Client: How does a nanobody grip a site where greasy side chains lie among charged ones, when burying the former risks stripping water from the latter? My target is a response regulator receiver protein from Granulicella.

Target sequence: MKILIVDDELVVARTLSLIFEKHGFEVTTAYSAGEALIAAMSQVPDLVICDIDMPGRDGVDLMLDLGRELPGCPILVLTGLYGSLGRVQDTAKGLRQKVQILTKPCQPAELLREAGTMLKTA

Starting nanobody: QVQLVESGGGLVQVGGSLRLSCVVSGSVSEYYAMGWYRQAPGKRREMVADIYIEDNTDYAGSVKGRFTISRDNAKKTSYLQMNNVKPEDTGVYYCRLTLWDDYWGQGTQVTVSS

Predicted starting complex, target first:
Amino acid sequence: MKILIVDDELVVARTLSLIFEKHGFEVTTAYSAGEALIAAMSQVPDLVICDIDMPGRDGVDLMLDLGRELPGCPILVLTGLYGSLGRVQDTAKGLRQKVQILTKPCQPAELLREAGTMLKTA
Amino acid sequence: QVQLVESGGGLVQVGGSLRLSCVVSGSVSEYYAMGWYRQAPGKRREMVADIYIEDNTDYAGSVKGRFTISRDNAKKTSYLQMNNVKPEDTGVYYCRLTLWDDYWGQGTQVTVSS
Repeated sequence: MKILIVDDELVVARTLSLIFEKHGFEVTTAYSAGEALIAAMSQVPDLVICDIDMPGRDGVDLMLDLGRELPGCPILVLTGLYGSLGRVQDTAKGLRQKVQILTKPCQPAELLREAGTMLKTA
Repeated sequence: QVQLVESGGGLVQVGGSLRLSCVVSGSVSEYYAMGWYRQAPGKRREMVADIYIEDNTDYAGSVKGRFTISRDNAKKTSYLQMNNVKPEDTGVYYCRLTLWDDYWGQGTQVTVSS
């Protein structure tokens, strides 16, 4: 199972990559919305895990890009409780693919569990 | 409830060495990533070094080869060894503990003098 992890913070993206690899996933990382779209189009992932809070084009922009280009690819969105949550929920309503939202802070075990659930039902 | 306390900051001469320590108090289930960040006056806080799972490390280009991050998870402590310091290393150094739960220390001043 292939996962694309998107976060503009290197330490976060790399740490998540190692956590998921240790649980048997093949992981690709991207550090911006643009980089993520290119990576997803090159090797279509089974799941995109995306942080919303990125400079420039944010995770909502990526959700829209993925909805247009890869409507069969599920998205797990990580967002702050009060920041972009409304925008994320509204955007998710307009997408055809499965979108789940986890609010930060969350435990890595919760993230792994939700990703596993989405991969089983995608 | 979780607190990060930096120590070891101070005045150091150009070319000298300084060792910063950061002790984590409180209950944290996992120490996925620990790091050191710095902020010079009028500048944004920047990453200096990160240490994460399996003790993988990343360094800012400006400090690579001069600074070394390490940690002792049993002591809940991270260290930044600063060697061959330069004037541009002057700033407030912050300890960070992340993933998802993002904790910062209050900072320790490092001043590099000629």

Consultant: That depends on which side chain meets which. All structures and outcomes here come from computation, not measurement. Numbering runs sequentially along each chain, without an antibody scheme. Substitutions are always in the nanobody, and the parent sequence is the best design so far.

Client: Take Y32D with I53M. In CDR1, Y32 lies against target T15, I19 and P108; in CDR2, I53 meets target L18 and I19. Is this mutant predicted to bind more or less avidly?

Consultant: More avidly, so it becomes the parent sequence. D32 has no lasting contact, but neighboring Y31 takes over target I19 and P108, while M53 spans T15, L18, I19 and K22. Better coverage of that helix may help, though neither substitution can be credited alone.

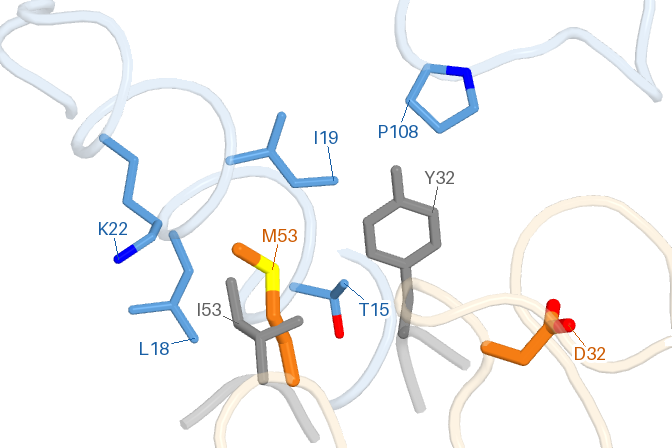
I53M and Y32D beside target T15, L18, I19, K22 and P108, with old side chains gray, new ones orange and target residues blue. Here and below, any dashes link polar atoms that lie close in one sampled model; the text goes by what most predictions agree on, which may be fewer bonds.

Client: In CDR3, D101 rests on target P105. Might D101M be expected to bind more poorly?

Consultant: No; binding should be similar, and D101 stays. Methionine meets the same proline, suggesting little reward for extra grease here.

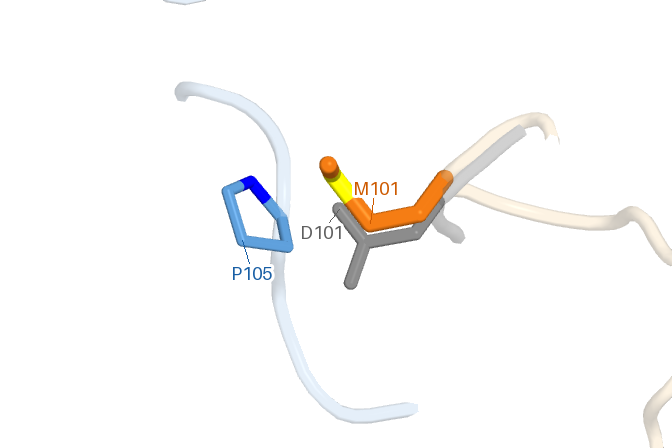
D101M beside target P105.

Client: Y31 covers target I19 and P108, and D50 in CDR2 touches target V11. How does predicted affinity change with Y31R and D50Y?

Consultant: It falls, and neither is kept. R31 retains only P108, Y50 still meets V11, and the pose shifts, pulling binder Y52 off target L18. Lost aromatic packing or added bulk at 50 could be responsible.

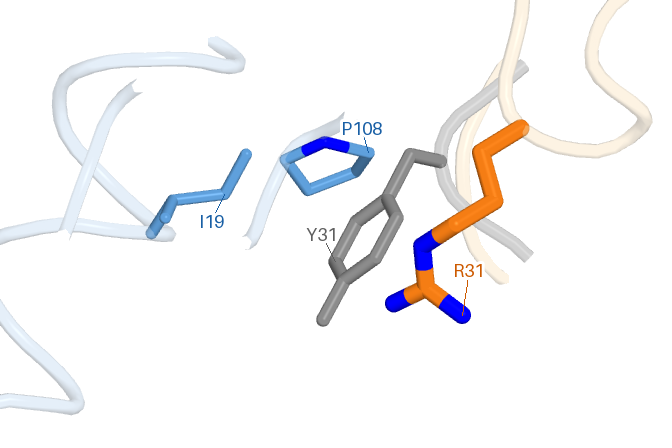
Y31R beside target I19 and P108.

Client: What is the expected effect of D50E alone, at that V11 contact?

Consultant: Essentially none, so D50 remains. The longer acid still touches target V11 and finds no new partner.

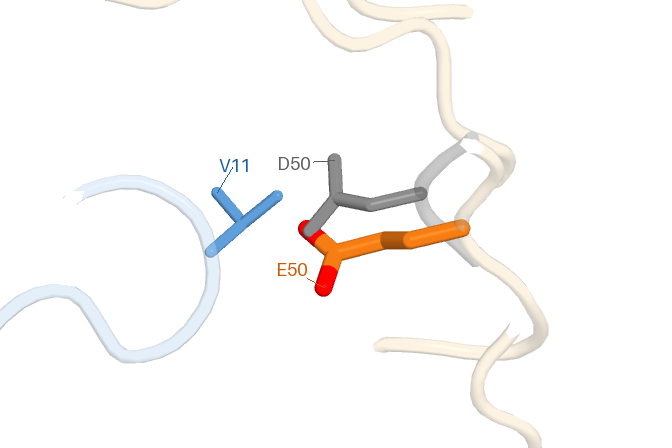
D50E beside target V11.

Client: L99 in CDR3 sits against target V12 and T15. Is L99F predicted to bind more or less avidly?

Consultant: More avidly, and it joins the parent sequence. F99 keeps both contacts and reaches target L16. The larger ring probably fills this mostly nonpolar surface more completely.

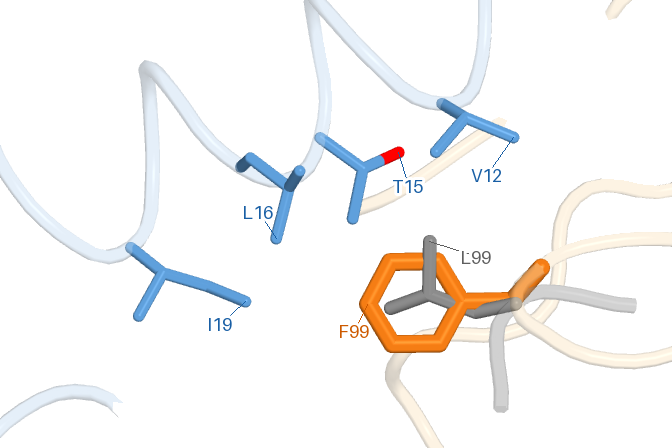
L99F beside target V12, T15, L16 and I19.

Client: M53 spans target T15, L18, I19 and K22, and binder E54 forms a salt bridge with K22. Might M53I with E54D be expected to bind more poorly?

Consultant: Yes, far poorer binding is expected, so both are dropped. I53 and D54 touch only target L18. The K22 bridge disappears, as does one between binder R96 and target E9. Aspartate may be too short to reach the lysine, though it is not tested alone.

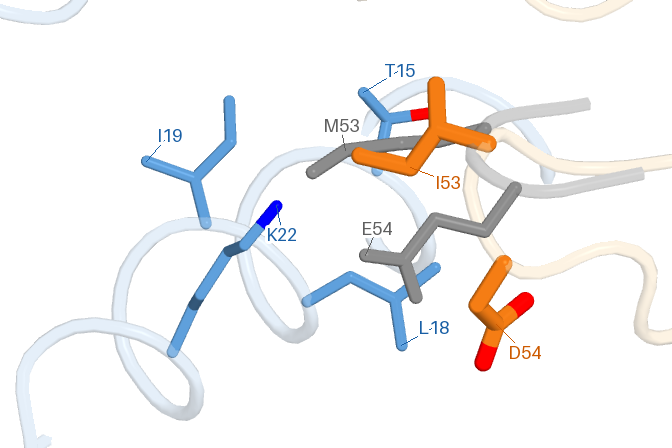
M53I and E54D beside target T15, L18, I19 and K22.

Client: N56 in CDR2 only grazes target L18, and T98 in CDR3 hardly reaches target V11. Describe the change in predicted affinity from N56V with T98V.

Consultant: It rises, and both enter the parent sequence. V56 settles on L18, V98 on V11, and binder F99 gains target I19. Valines plausibly suit these greasy partners better than polar side chains do, but their separate shares are unknown.

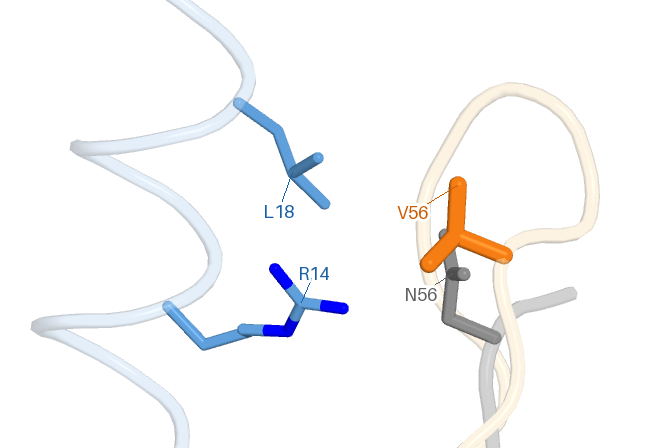
N56V beside target R14 and L18.

Client: F99 now covers target T15, L16 and I19. Briefly, what should F99E do?

Consultant: It is expected to diminish binding greatly, so F99 stays. E99 merely brushes target V12. A carboxylate is costly to bury and presumably cannot replace the ring on this nonpolar patch.

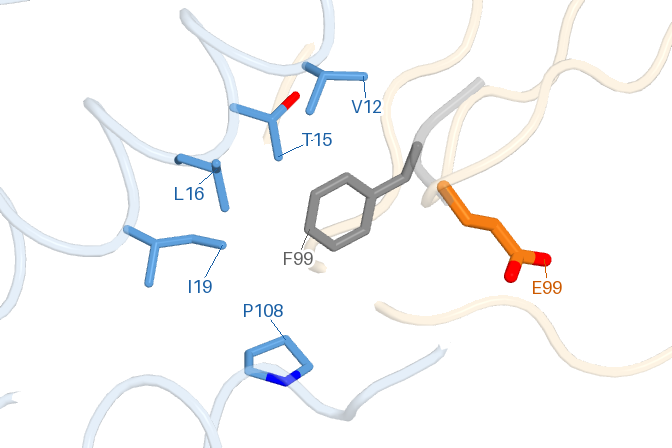
F99E beside target V12, T15, L16, I19 and P108.

Client: Y31 still covers target I19 and P108, while D50 now scarcely touches target V11. Is Y31R with D50I predicted to bind more or less avidly?

Consultant: Much less avidly; the parent sequence stands. R31 keeps both partners, adds target L112 and hydrogen-bonds to H23, while I50 meets V11. However, binder W100 loses target L16, K104 and its hydrogen bond to the C106 backbone. Those losses may outweigh the local gains.

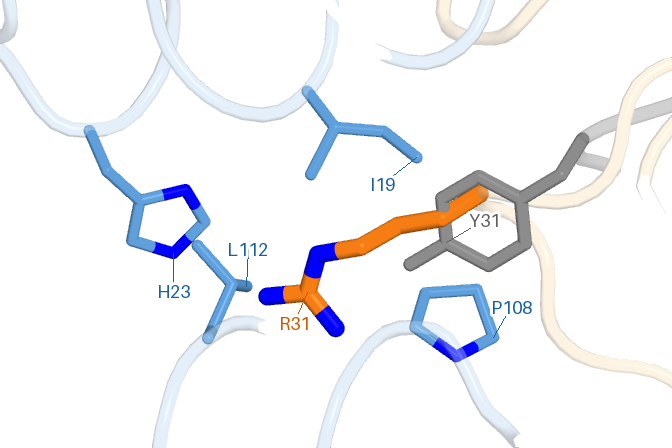
Y31R beside target I19, H23, P108 and L112.

Client: M53 currently contacts target L18 and I19. Might M53I alone be expected to bind more poorly?

Consultant: No; binding should be similar, and M53 is retained. Isoleucine covers the same residues, so either seems adequate. That casts suspicion on E54D in the earlier pair, although the parent sequence has since changed.

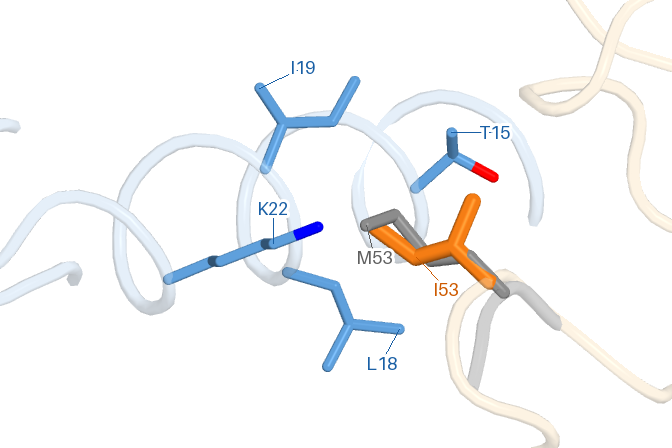
M53I beside target T15, L18, I19 and K22.

Client: With D50 grazing target V11 and F99 on target T15, L16 and I19, how does predicted affinity respond to D50L plus F99L?

Consultant: It falls, and neither is adopted. L50 meets V11, but L99 holds only T15. The smaller side chain at 99 is a likely cause, given the earlier gain from L99F, though L50 may contribute.

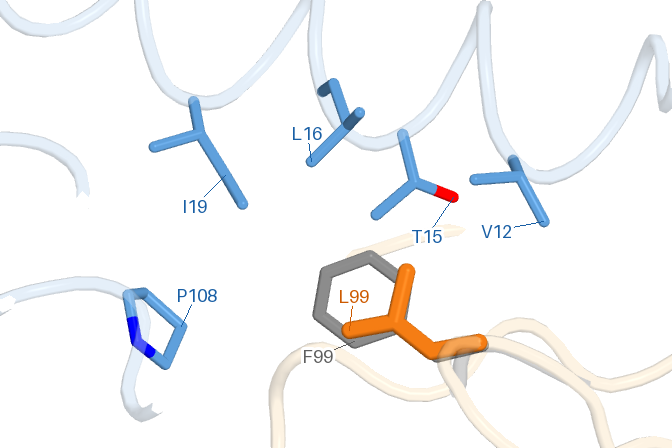
F99L beside target V12, T15, L16, I19 and P108.

Client: A33 in CDR1 lightly touches target V11 and T15, and D58 in CDR2 forms a salt bridge with target R14. What is the expected effect of A33L with D58T?

Consultant: Greatly diminished binding, so both are discarded. L33 only skims R14 and T15. T58 hydrogen-bonds to R14, whose salt bridge passes to binder D50, and binder Y52 loses target V11 and R14. Crowding by leucine or loss of the acid may disrupt CDR2 packing.

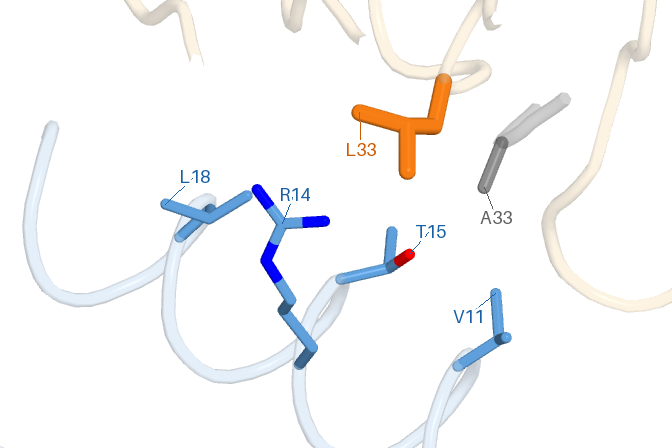
A33L beside target V11, R14, T15 and L18.

Client: Y31 lies on target I19 and P108, and R96 in CDR3 pairs with target E9. Is Y31F with R96I predicted to bind more or less avidly?

Consultant: Far less avidly, and neither is kept. No reliable pose emerges, so contacts cannot explain it. Losing the salt bridge seems more drastic than losing a hydroxyl, but that is inference.

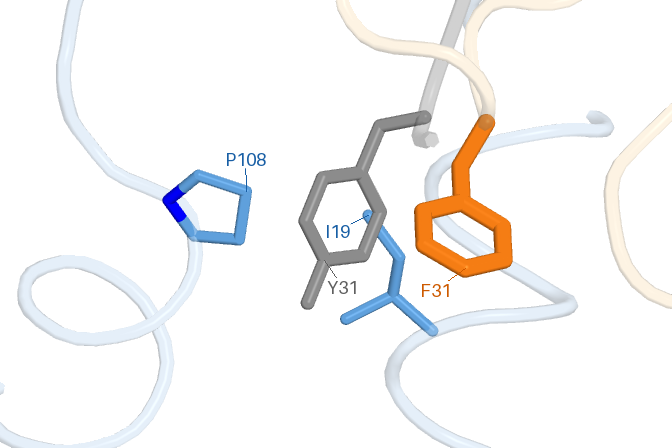
Y31F, laid onto the parent sequence's pose, beside target I19 and P108.

Client: Might Y31Q with D58R be expected to bind more poorly? It replaces the ring on target I19 and P108 and the acid paired with target R14.

Consultant: Yes, far poorer binding is expected; the parent sequence is unchanged. Again the placement is too uncertain to read. R58 could repel R14, and glutamine may cover the nonpolar patch poorly.

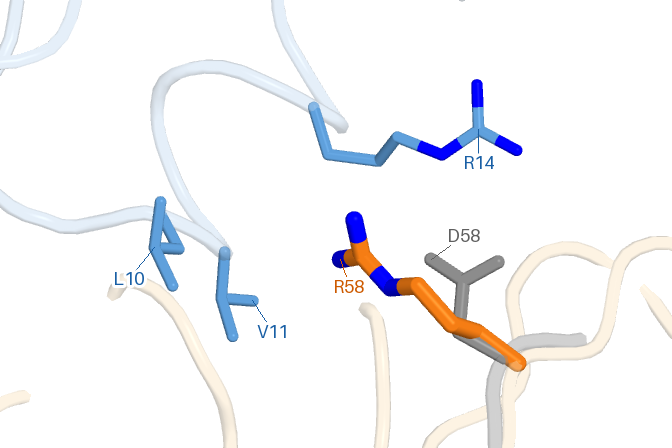
D58R, laid onto the parent sequence's pose, beside target L10, V11 and R14.

Client: Y52 lies across target V11, R14 and L18, with M53 on target L18 and I19. Describe the change in predicted affinity from Y52Q with M53K.

Consultant: It falls steeply, and both are set aside. Q52 touches R14 and hydrogen-bonds to target T15 and the V11 backbone, but K53 finds no stable partner. Binder V56 leaves L18, and D50 replaces D58 in the R14 bridge. The new polar contacts apparently cannot repay the lost nonpolar packing.

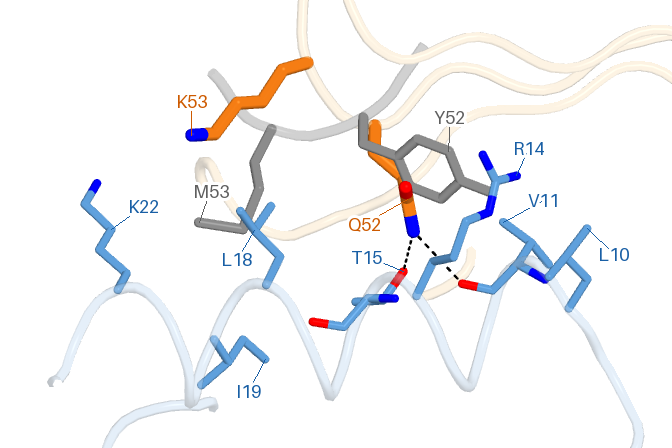
Y52Q and M53K beside target L10, V11, R14, T15, L18, I19 and K22.

Client: W100 in CDR3 contacts target L16, K104, P105 and C106, hydrogen-bonding to the C106 backbone. What should follow from W100L together with Y52F, at the V11, R14 and L18 contact?

Consultant: Binding is expected to diminish sharply, so neither is retained. F52 preserves the tyrosine's partners. L100 touches target L16, L78 and K104 but loses P105 and C106. Lacking the indole's breadth and NH donor, leucine is the likelier cause, though it is not isolated.

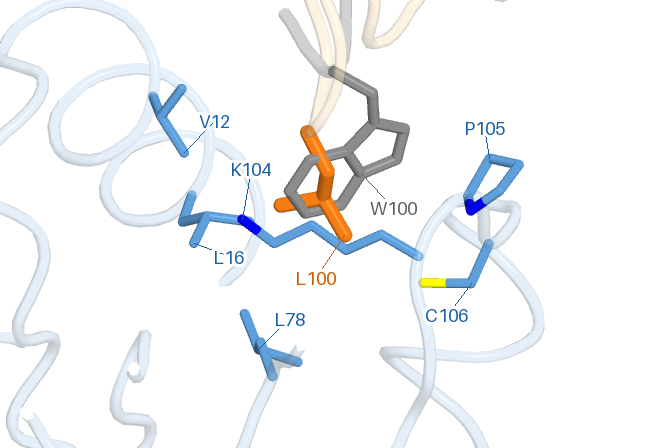
W100L beside target V12, L16, L78, K104, P105 and C106.

Client: E54 pairs with target K22, and V98 rests on target V11. Is E54R with V98D predicted to bind more or less avidly?

Consultant: Less avidly, so the parent sequence holds. R54 hardly touches K22, D98 stays against V11, and binder R96 loses its bridge to target E9. Like charges at K22 and an acid against valine could both hurt.

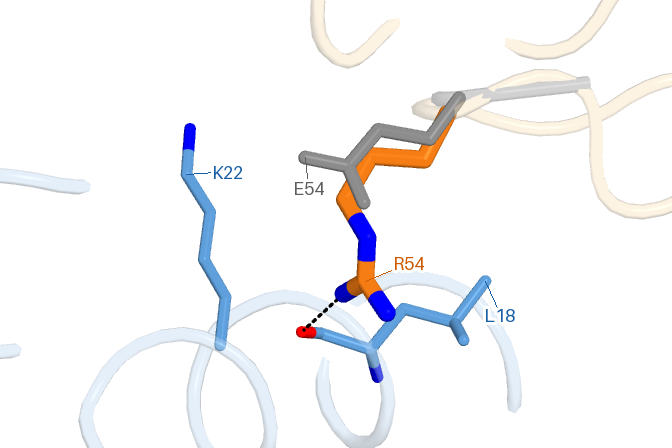
E54R beside target L18 and K22.

Client: Which design is best overall?

Consultant: The one carrying Y32D, I53M, N56V, T98V and L99F. It is predicted to bind far better than the start, with a confidently modelled interface.

Final sequence: QVQLVESGGGLVQVGGSLRLSCVVSGSVSEYDAMGWYRQAPGKRREMVADIYMEDVTDYAGSVKGRFTISRDNAKKTSYLQMNNVKPEDTGVYYCRLVFWDDYWGQGTQVTVSS

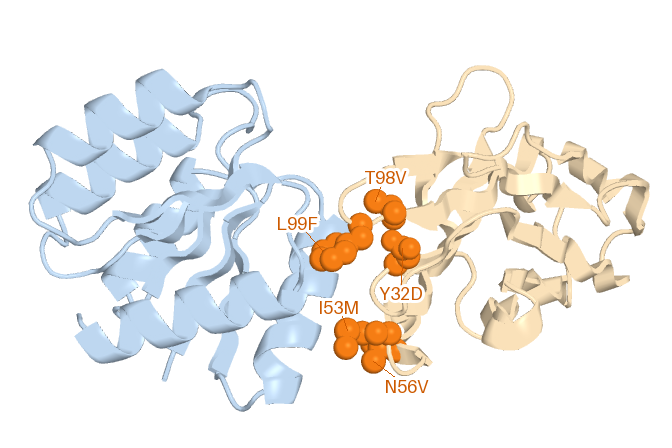
The final complex, with the target pale blue, the nanobody pale orange and side chains differing from the start as orange spheres.

Client: What does this target want from a binder?

Consultant: The predictions favor nonpolar coverage of the target helix running from V11 to I19. The clearest case is binder position 99, where phenylalanine outdoes leucine and glutamate. They also favor methionine or isoleucine at 53 and, on evidence from paired substitutions, valines at 56 and 98, aromatic rings at 31 and 52, and tryptophan at 100 reaching the target's C106 backbone.

Around that core, they favor complementary charges: binder E54, D58 and R96 opposite target K22, R14 and E9. Positions 50 and 101 tolerate glutamate and methionine respectively, without predicted gain. Avoid charges on the greasy patch, and be wary of shortening, removing or reversing the salt-bridging side chains, or of adding nonpolar bulk at 33 or 50, although those changes appear only in pairs.